# A nanobody on the helical face of a DUF3347 protein

The surface this nanobody covers is mostly helix, with small side chains flanked by charged ones and a loop and strands at its edges. It belongs to a DUF3347 domain-containing protein from Flavihumibacter.

The target sequence: MAGFSILSVQAQENRNQVLSAYYQLKDALVQGDVKKVAAQAAGFIKEVKQSDLKEINPFKDALLKNAAGMEAGADINGQRKEFAVLSTTMLAFARAAKLDQQAIYVDYCPMKKTYWLSAEKAIKNPYYGATMLSCGSITDTLQ

The starting nanobody: QVQLVESGGGLVQPGRSLRLSCAASGYTFDGLWMAWYRQAPGKQRELVASIQAGDYIIYADSVKGRFTISRDNGKNTVYLQMNSLKPEDTAVYYCNVGANKYWGQGTQVTVSS

A model of the two together, with the target as the first chain:
Amino acid sequence: MAGFSILSVQAQENRNQVLSAYYQLKDALVQGDVKKVAAQAAGFIKEVKQSDLKEINPFKDALLKNAAGMEAGADINGQRKEFAVLSTTMLAFARAAKLDQQAIYVDYCPMKKTYWLSAEKAIKNPYYGATMLSCGSITDTLQ
Amino acid sequence: QVQLVESGGGLVQPGRSLRLSCAASGYTFDGLWMAWYRQAPGKQRELVASIQAGDYIIYADSVKGRFTISRDNGKNTVYLQMNSLKPEDTAVYYCNVGANKYWGQGTQVTVSS
């Protein structure tokens, strides 16, 4: 049971709620489902507003702005454009708050020239979904 | 190796201007976060301005209309133009790239009569 320690549960409850919501949002983008992305963006917004981590304060307005754009987005391409900015902000937040109680993989999409974060080593590109699912590479690991 | 060098800080009177520069080496601004933060004595470090891919720019409310972030790709340099400075702007200003991965040493800005 290497991946599910007591510390992992505490991190989900206390520190990693925003990061967990980010991963669900990323996964909806991999699926390319506009309505699911909007629903997960709403969930992400809720977690950002509820976070009691002081380290989120410099990033909160930017996270909320880009996620609101994803929630209101009419198509997947607009949602993915907002996600690119949100992902860079999430990376800044994740480093500041040391959210890496479990490994965070920093993936790079060469076609979009931007990043996303993943809990998994497997490359599932949220900017292209099934069209180019395995496009990208891990460029850093927070742990 | 990424190196960031801030310059342009100093002591100025209220209402004056300063221009901060951050010269980067070993780093490309392509698709990456670039930001200016500041930290006043006894305060937490706060985001002042950021510029990202597609020239997406965010300013802290306290500096909107007075500060402008920009970059010059030919010089691998990012700037913060600070106009109408107030005593409340007194802080150490830090250049940041790579979404909080790389930090400069900071440059002091003091606004005092």

Numbering runs sequentially along each chain, without an antibody scheme. All structures are predictions, and every effect on binding is computed from them rather than measured. Each mutant is built on, and compared with, the best design so far: the incumbent.

## CDR1 and CDR2 along the helices

The binder's G31 grazes target T88, its L32 rests on target Y115, and its Y56 lies against target K65 and V85. Where does a mutant with G31->I, L32->F and Y56->R stand?

Far behind the incumbent in predicted binding. No reliable pose emerges. Added bulk or charge may be responsible, but the substitutions cannot be separated.

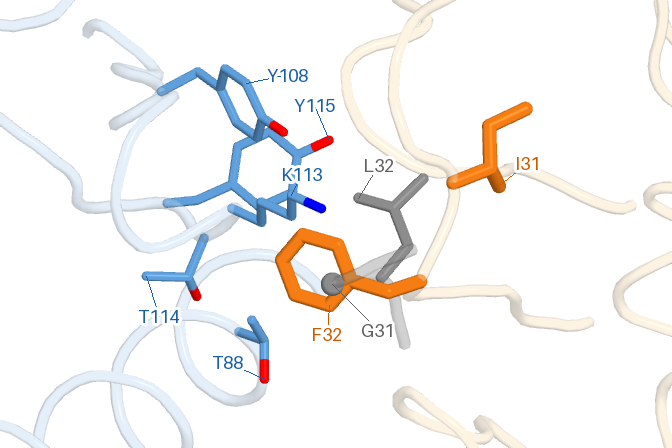
L32->F and G31->I near target T88, T114 and Y115, with old side chains gray, new ones orange and target residues blue. Throughout, dashed lines are the polar contacts of just the one model drawn; the text counts only contacts that most of the models share.

Binder W33 sits against target T88. Does W33->N favour or disfavour binding?

It strongly disfavours predicted binding, leaving no dependable pose. A small polar amide probably cannot replace the ring's broad packing surface.

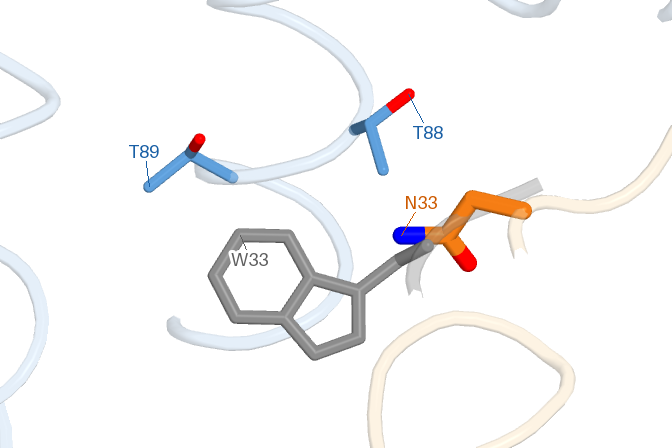
W33->N beside target T88 and T89.

Neither A53 nor G54 of the binder touches the target consistently. What would you expect from A53->L with G54->D?

Expect stronger binding, probably. L53 now meets target A84, and D54 brushes target K81. Extra hydrophobic contact or attraction between opposite charges could explain the gain. Both substitutions carry forward.

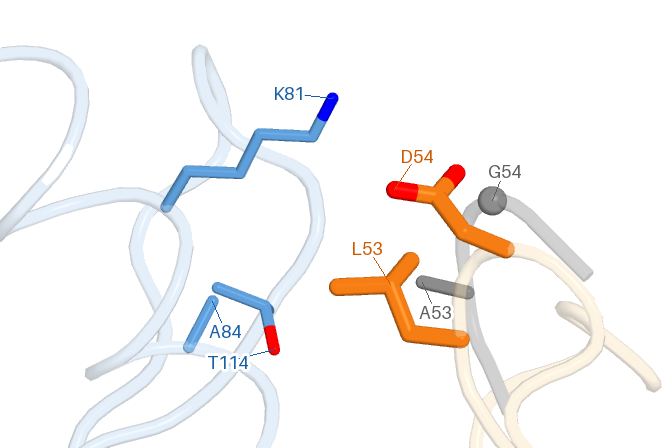
A53->L and G54->D with target K81, A84 and T114.

## The CDR3 tip and its CDR2 partners

Binder N100 hydrogen-bonds to the backbone of target A92 and leans on that residue and target R95. How does N100->Y compare with the incumbent?

Its predicted affinity falls short. The tyrosine spreads over target F59, A92, R95 and A96 but gives up the hydrogen bond. Elsewhere, binder Q52 gains contact with target V85 and T88, while binder L32 leaves target T114. Wider packing apparently fails to repay the losses.

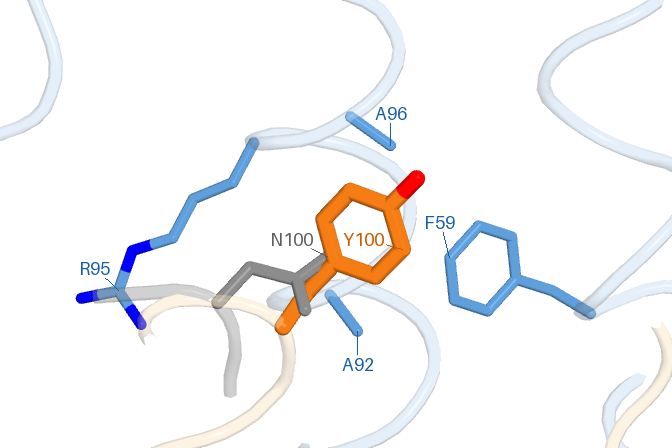
N100->Y among target F59, A92, R95 and A96.

The binder's Q52 hydrogen-bonds to target T89, its I58 touches target A62, and its N100 holds the backbone of target A92. Where does combining Q52->F, I58->V and N100->G leave the design?

Far behind in modelled binding, without a convincing pose. Removing hydrogen-bonding side chains from both loops may be too costly, though no single substitution can be blamed.

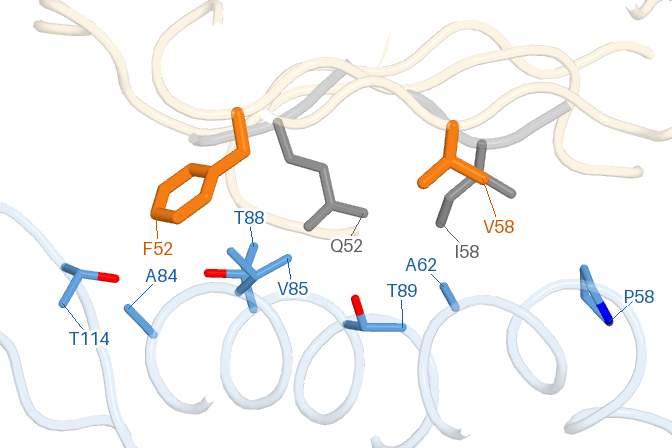
Q52->F and I58->V near target P58, A62, V85 and T89.

Binder G98 bonds through its backbone to target R95, beside binder N100's hold on target A92. Do G98->Y and N100->S favour binding?

They are predicted to disfavour it heavily, and the complex has no trustworthy arrangement. Tyrosine might distort a turn that needs glycine, or serine might be too short to reach the target backbone.

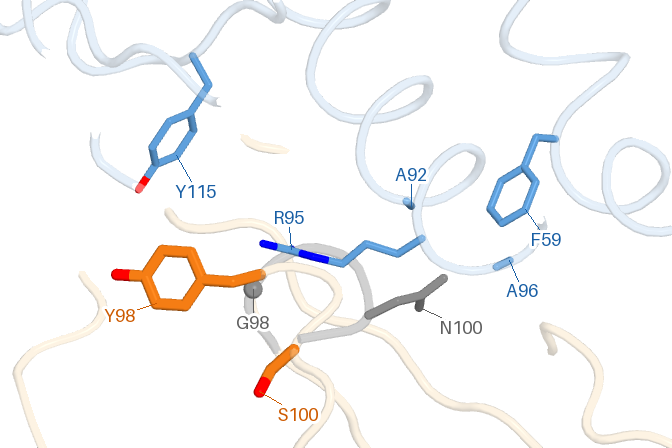
G98->Y and N100->S, laid onto the incumbent's pose, near target A92, R95 and Y115.

Binder Q52 bonds to target T89, and binder L53 touches target A84. Binder A99 nestles against target L91 and A92, its backbone bonded to target R95. What should we expect from Q52->S, L53->K and A99->W?

Expect much weaker binding. No clear pose is found. Tryptophan may overfill alanine's space, although lost CDR2 contacts could matter as much.

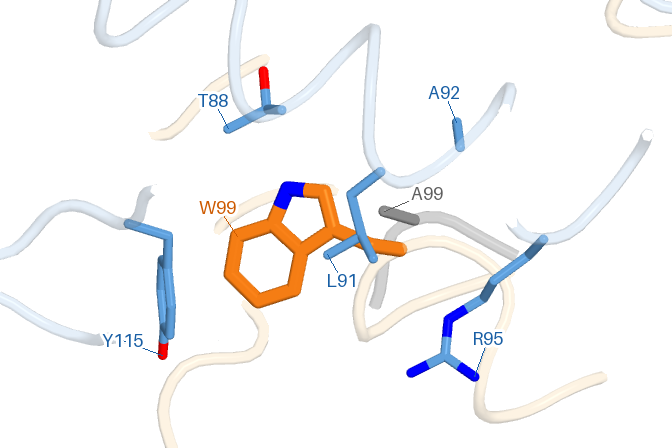
A99->W with target T88, L91, A92 and R95.

## Around target A62 and A92

Binder I58 rests against target A62. How does I58->S compare in affinity?

It is predicted to outperform the incumbent, and it carries forward. Serine makes no lasting contact, but binder Q52 gains a hydrogen bond to the backbone of target V85 and packs against target T88. Binder L53 and Y56 lose target A84 and K65, respectively. The benefit seems indirect, perhaps letting the glutamine settle more favourably.

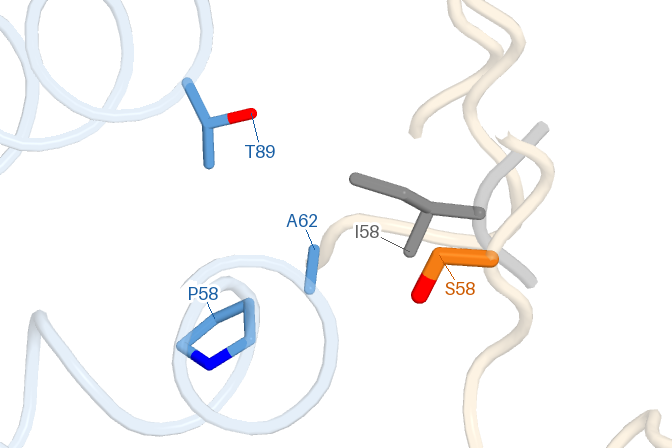
I58->S near target P58, A62 and T89.

Binder A99 still fits against target L91 and A92, with its backbone bond to target R95. Where does A99->V stand?

Far behind, by prediction. Valine keeps those contacts and adds target T88, and binder K64 gains a salt bridge to target D61. However, binder K101 loses its salt bridge to target D140 and moves off target R95. The branched side chain probably nudges CDR3 out of place.

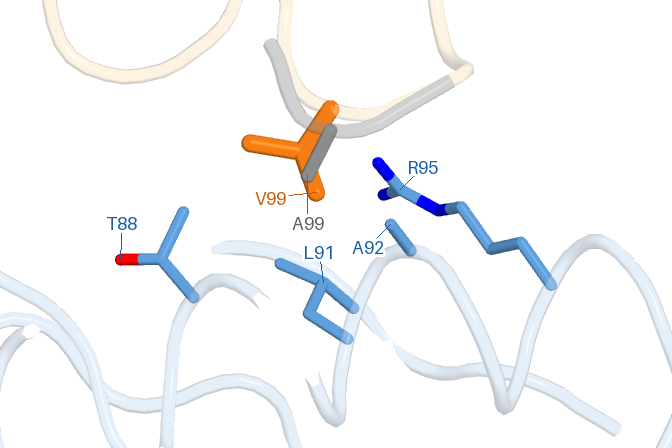
A99->V among target T88, L91, A92 and R95.

By now binder W33 lies on target F59 and A92, while binder N100 still bonds to the latter's backbone. Do W33->Y and N100->Y together favour binding?

They disfavour it in the prediction. Y33 keeps tryptophan's partners, while Y100 touches target A92, R95 and A96 without the hydrogen bond. Binder Q52 rearranges its contacts, binder L53 gains target A84 and V85, and binder L32 loses target T114. Since N100->Y also lost alone, it is the likelier cause.

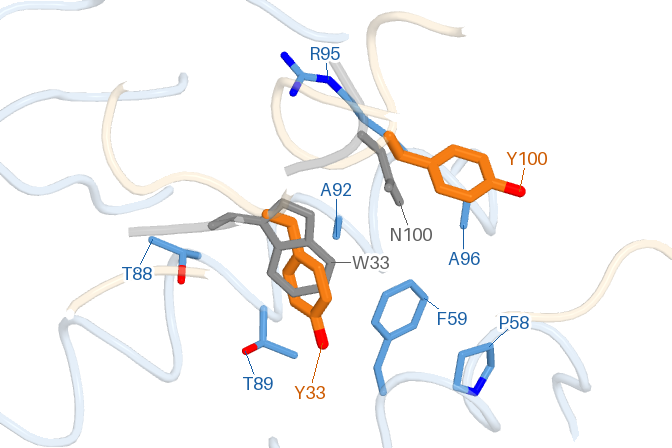
N100->Y and W33->Y with target F59, A92, R95 and A96.

Binder W33 covers target F59 and A92, binder Q52 engages target V85, T88 and T89, and binder S58 has no regular partner. What would you expect from W33->Y, Q52->F and S58->I?

Expect tighter binding, probably, and all three carry forward. The pose shifts. Y33 keeps the same partners, F52 settles against target F59, A62 and T89, and I58 only skims the surface. Binder D54 forms a salt bridge with target K65 and joins binder L53 on target V85. Binder Y56 leaves that valine, and binder L32 leaves target T114.

Aromatic packing around target F59 plausibly supports the new pose, but credit belongs to the combination: W33->Y and Q52->F each appear in earlier losers, and S58->I undoes an earlier gain.

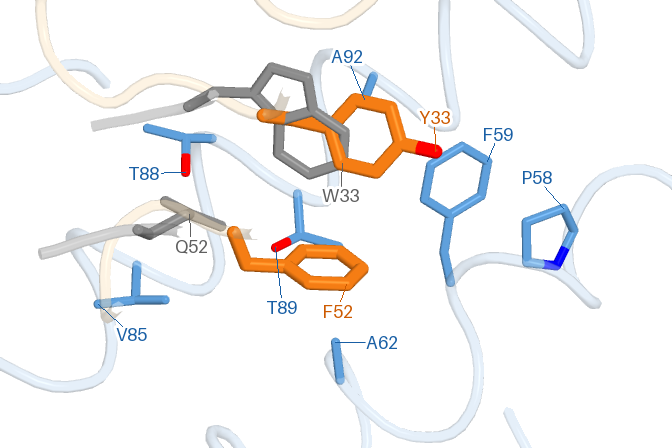
Q52->F and W33->Y around target F59, A62, T89 and A92.

## The CDR1 flank and the patch around target V85

Binder G31 has no persistent contact with the target. How does G31->D compare with the incumbent?

It falls far short in computed affinity. Aspartate finds no steady partner either, so the contacts do not explain the loss. The loop may need glycine's flexibility.

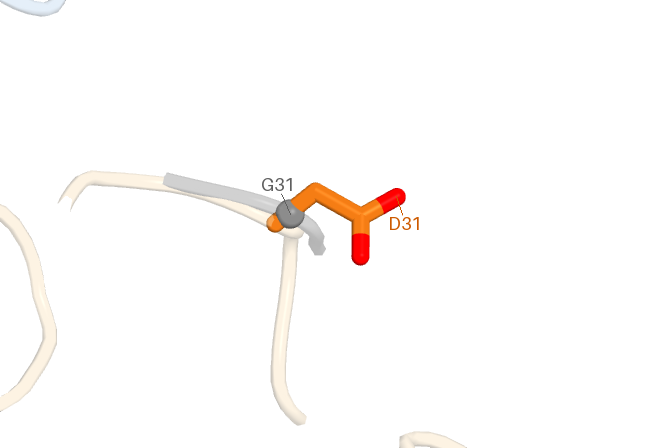
G31->D, with no target residue close enough to draw.

Where does G31->D stand when paired with N100->Y, replacing both that free glycine and the asparagine bonded to target A92?

Behind the incumbent in predicted binding. D31 remains unengaged, and Y100 again trades the hydrogen bond for packing across target F59, A92, R95 and A96. Why the pair suffers less than G31->D alone is unclear.

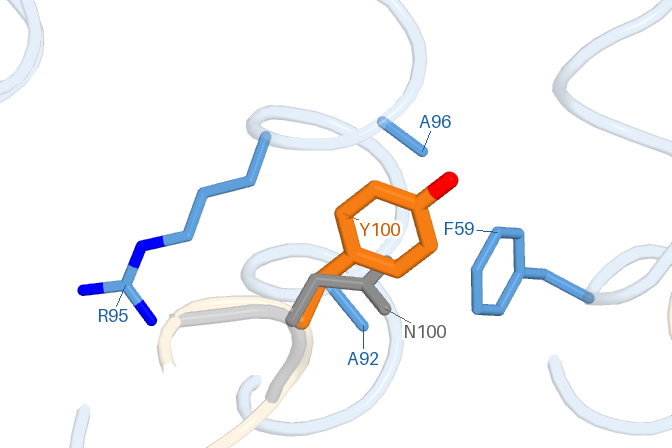
N100->Y beside target F59, A92, R95 and A96.

Binder L53 leans on target V85. Does L53->Y help or hurt binding?

It hurts predicted binding badly, with no credible pose. A rigid, longer ring may not fit where leucine does.

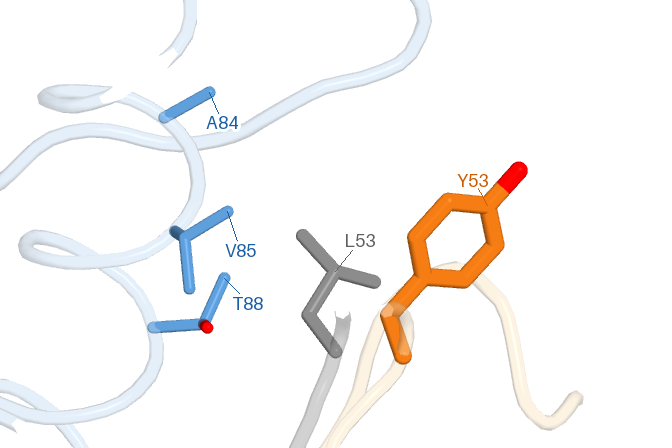
L53->Y, laid onto the incumbent's pose, near target A84, V85 and T88.

Binder L32 contacts target T88 and Y115, and binder F52 contacts target F59, A62 and T89. What should follow from L32->V with F52->D?

Expect far weaker binding. The mutant has no well-defined placement. Valine shortens one hydrophobic side chain, while aspartate would put charge on a largely nonpolar patch, and either could be costly.

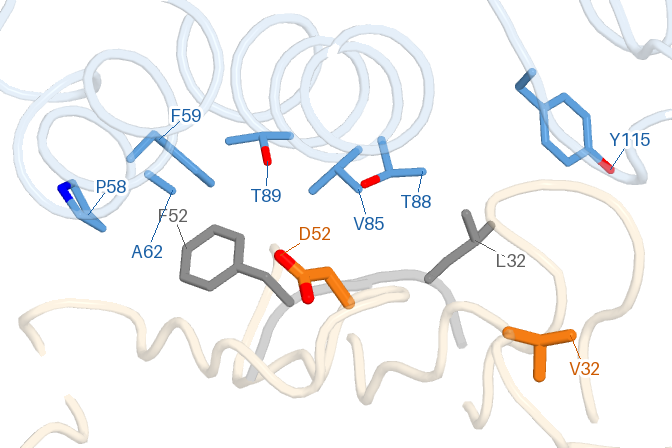
F52->D and L32->V with target F59, A62, T88, T89 and Y115.

Binder D54 makes a salt bridge to target K65 and touches target V85. How does D54->E compare in affinity?

It is predicted to fall far short, yielding no reliable pose. The charge is unchanged, so glutamate's extra length probably spoils the fit.

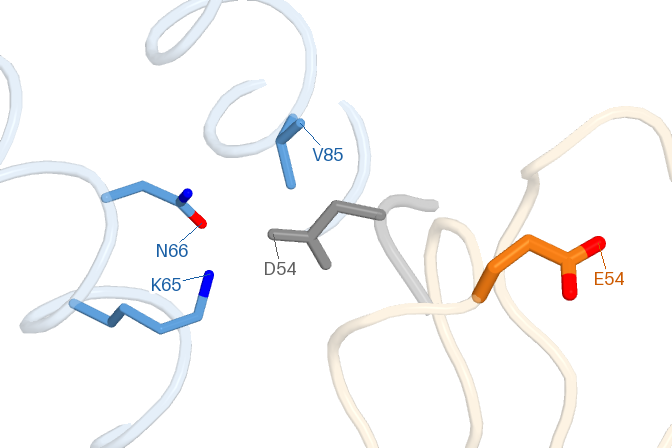
D54->E, laid onto the incumbent's pose, near target K65, N66 and V85.

## The whole interface

The best design carries W33->Y, Q52->F, A53->L and G54->D, with position 58 back at isoleucine. It is predicted to bind far better than the starting nanobody, and its interface is modelled with confidence.

Its sequence: QVQLVESGGGLVQPGRSLRLSCAASGYTFDGLYMAWYRQAPGKQRELVASIFLDDYIIYADSVKGRFTISRDNGKNTVYLQMNSLKPEDTAVYYCNVGANKYWGQGTQVTVSS

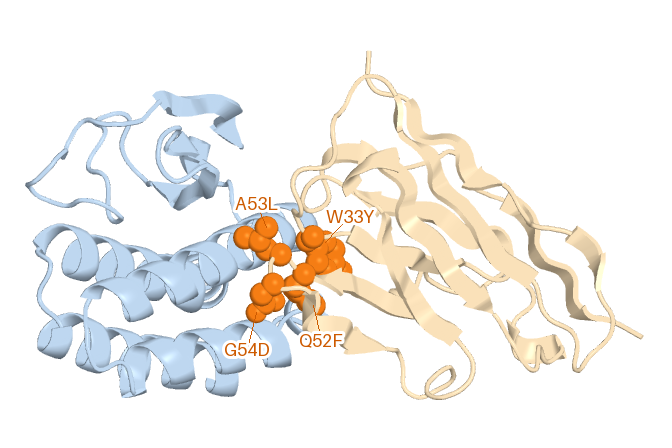
The final complex, target pale blue and binder pale orange, with side chains that differ from the start as orange spheres.

The predictions favour a binder with aromatic side chains at 33 and 52, gathered around target F59. Beside them, they favour leucine at 53 against target V85 and aspartate at 54 paired with target K65, which binder Y56 also touches. On the flanks, binder L32 and D30 meet target Y115, and binder L47 rests on target P58. The preference at binder position 58 appears to depend on its neighbours.

In CDR3, they favour keeping G98 and A99 small, with their backbones bonded to target R95. Binder N100 supplies a hydrogen bond to target A92, and binder K101 a salt bridge to target D140.

On the binder, the predictions argue against aspartate at 31, asparagine at 33, tyrosine at 53 or 100, glutamate at 54 and extra bulk at 99. Around the CDR3 tip especially, they favour preserving polar contacts over simply touching more of the target.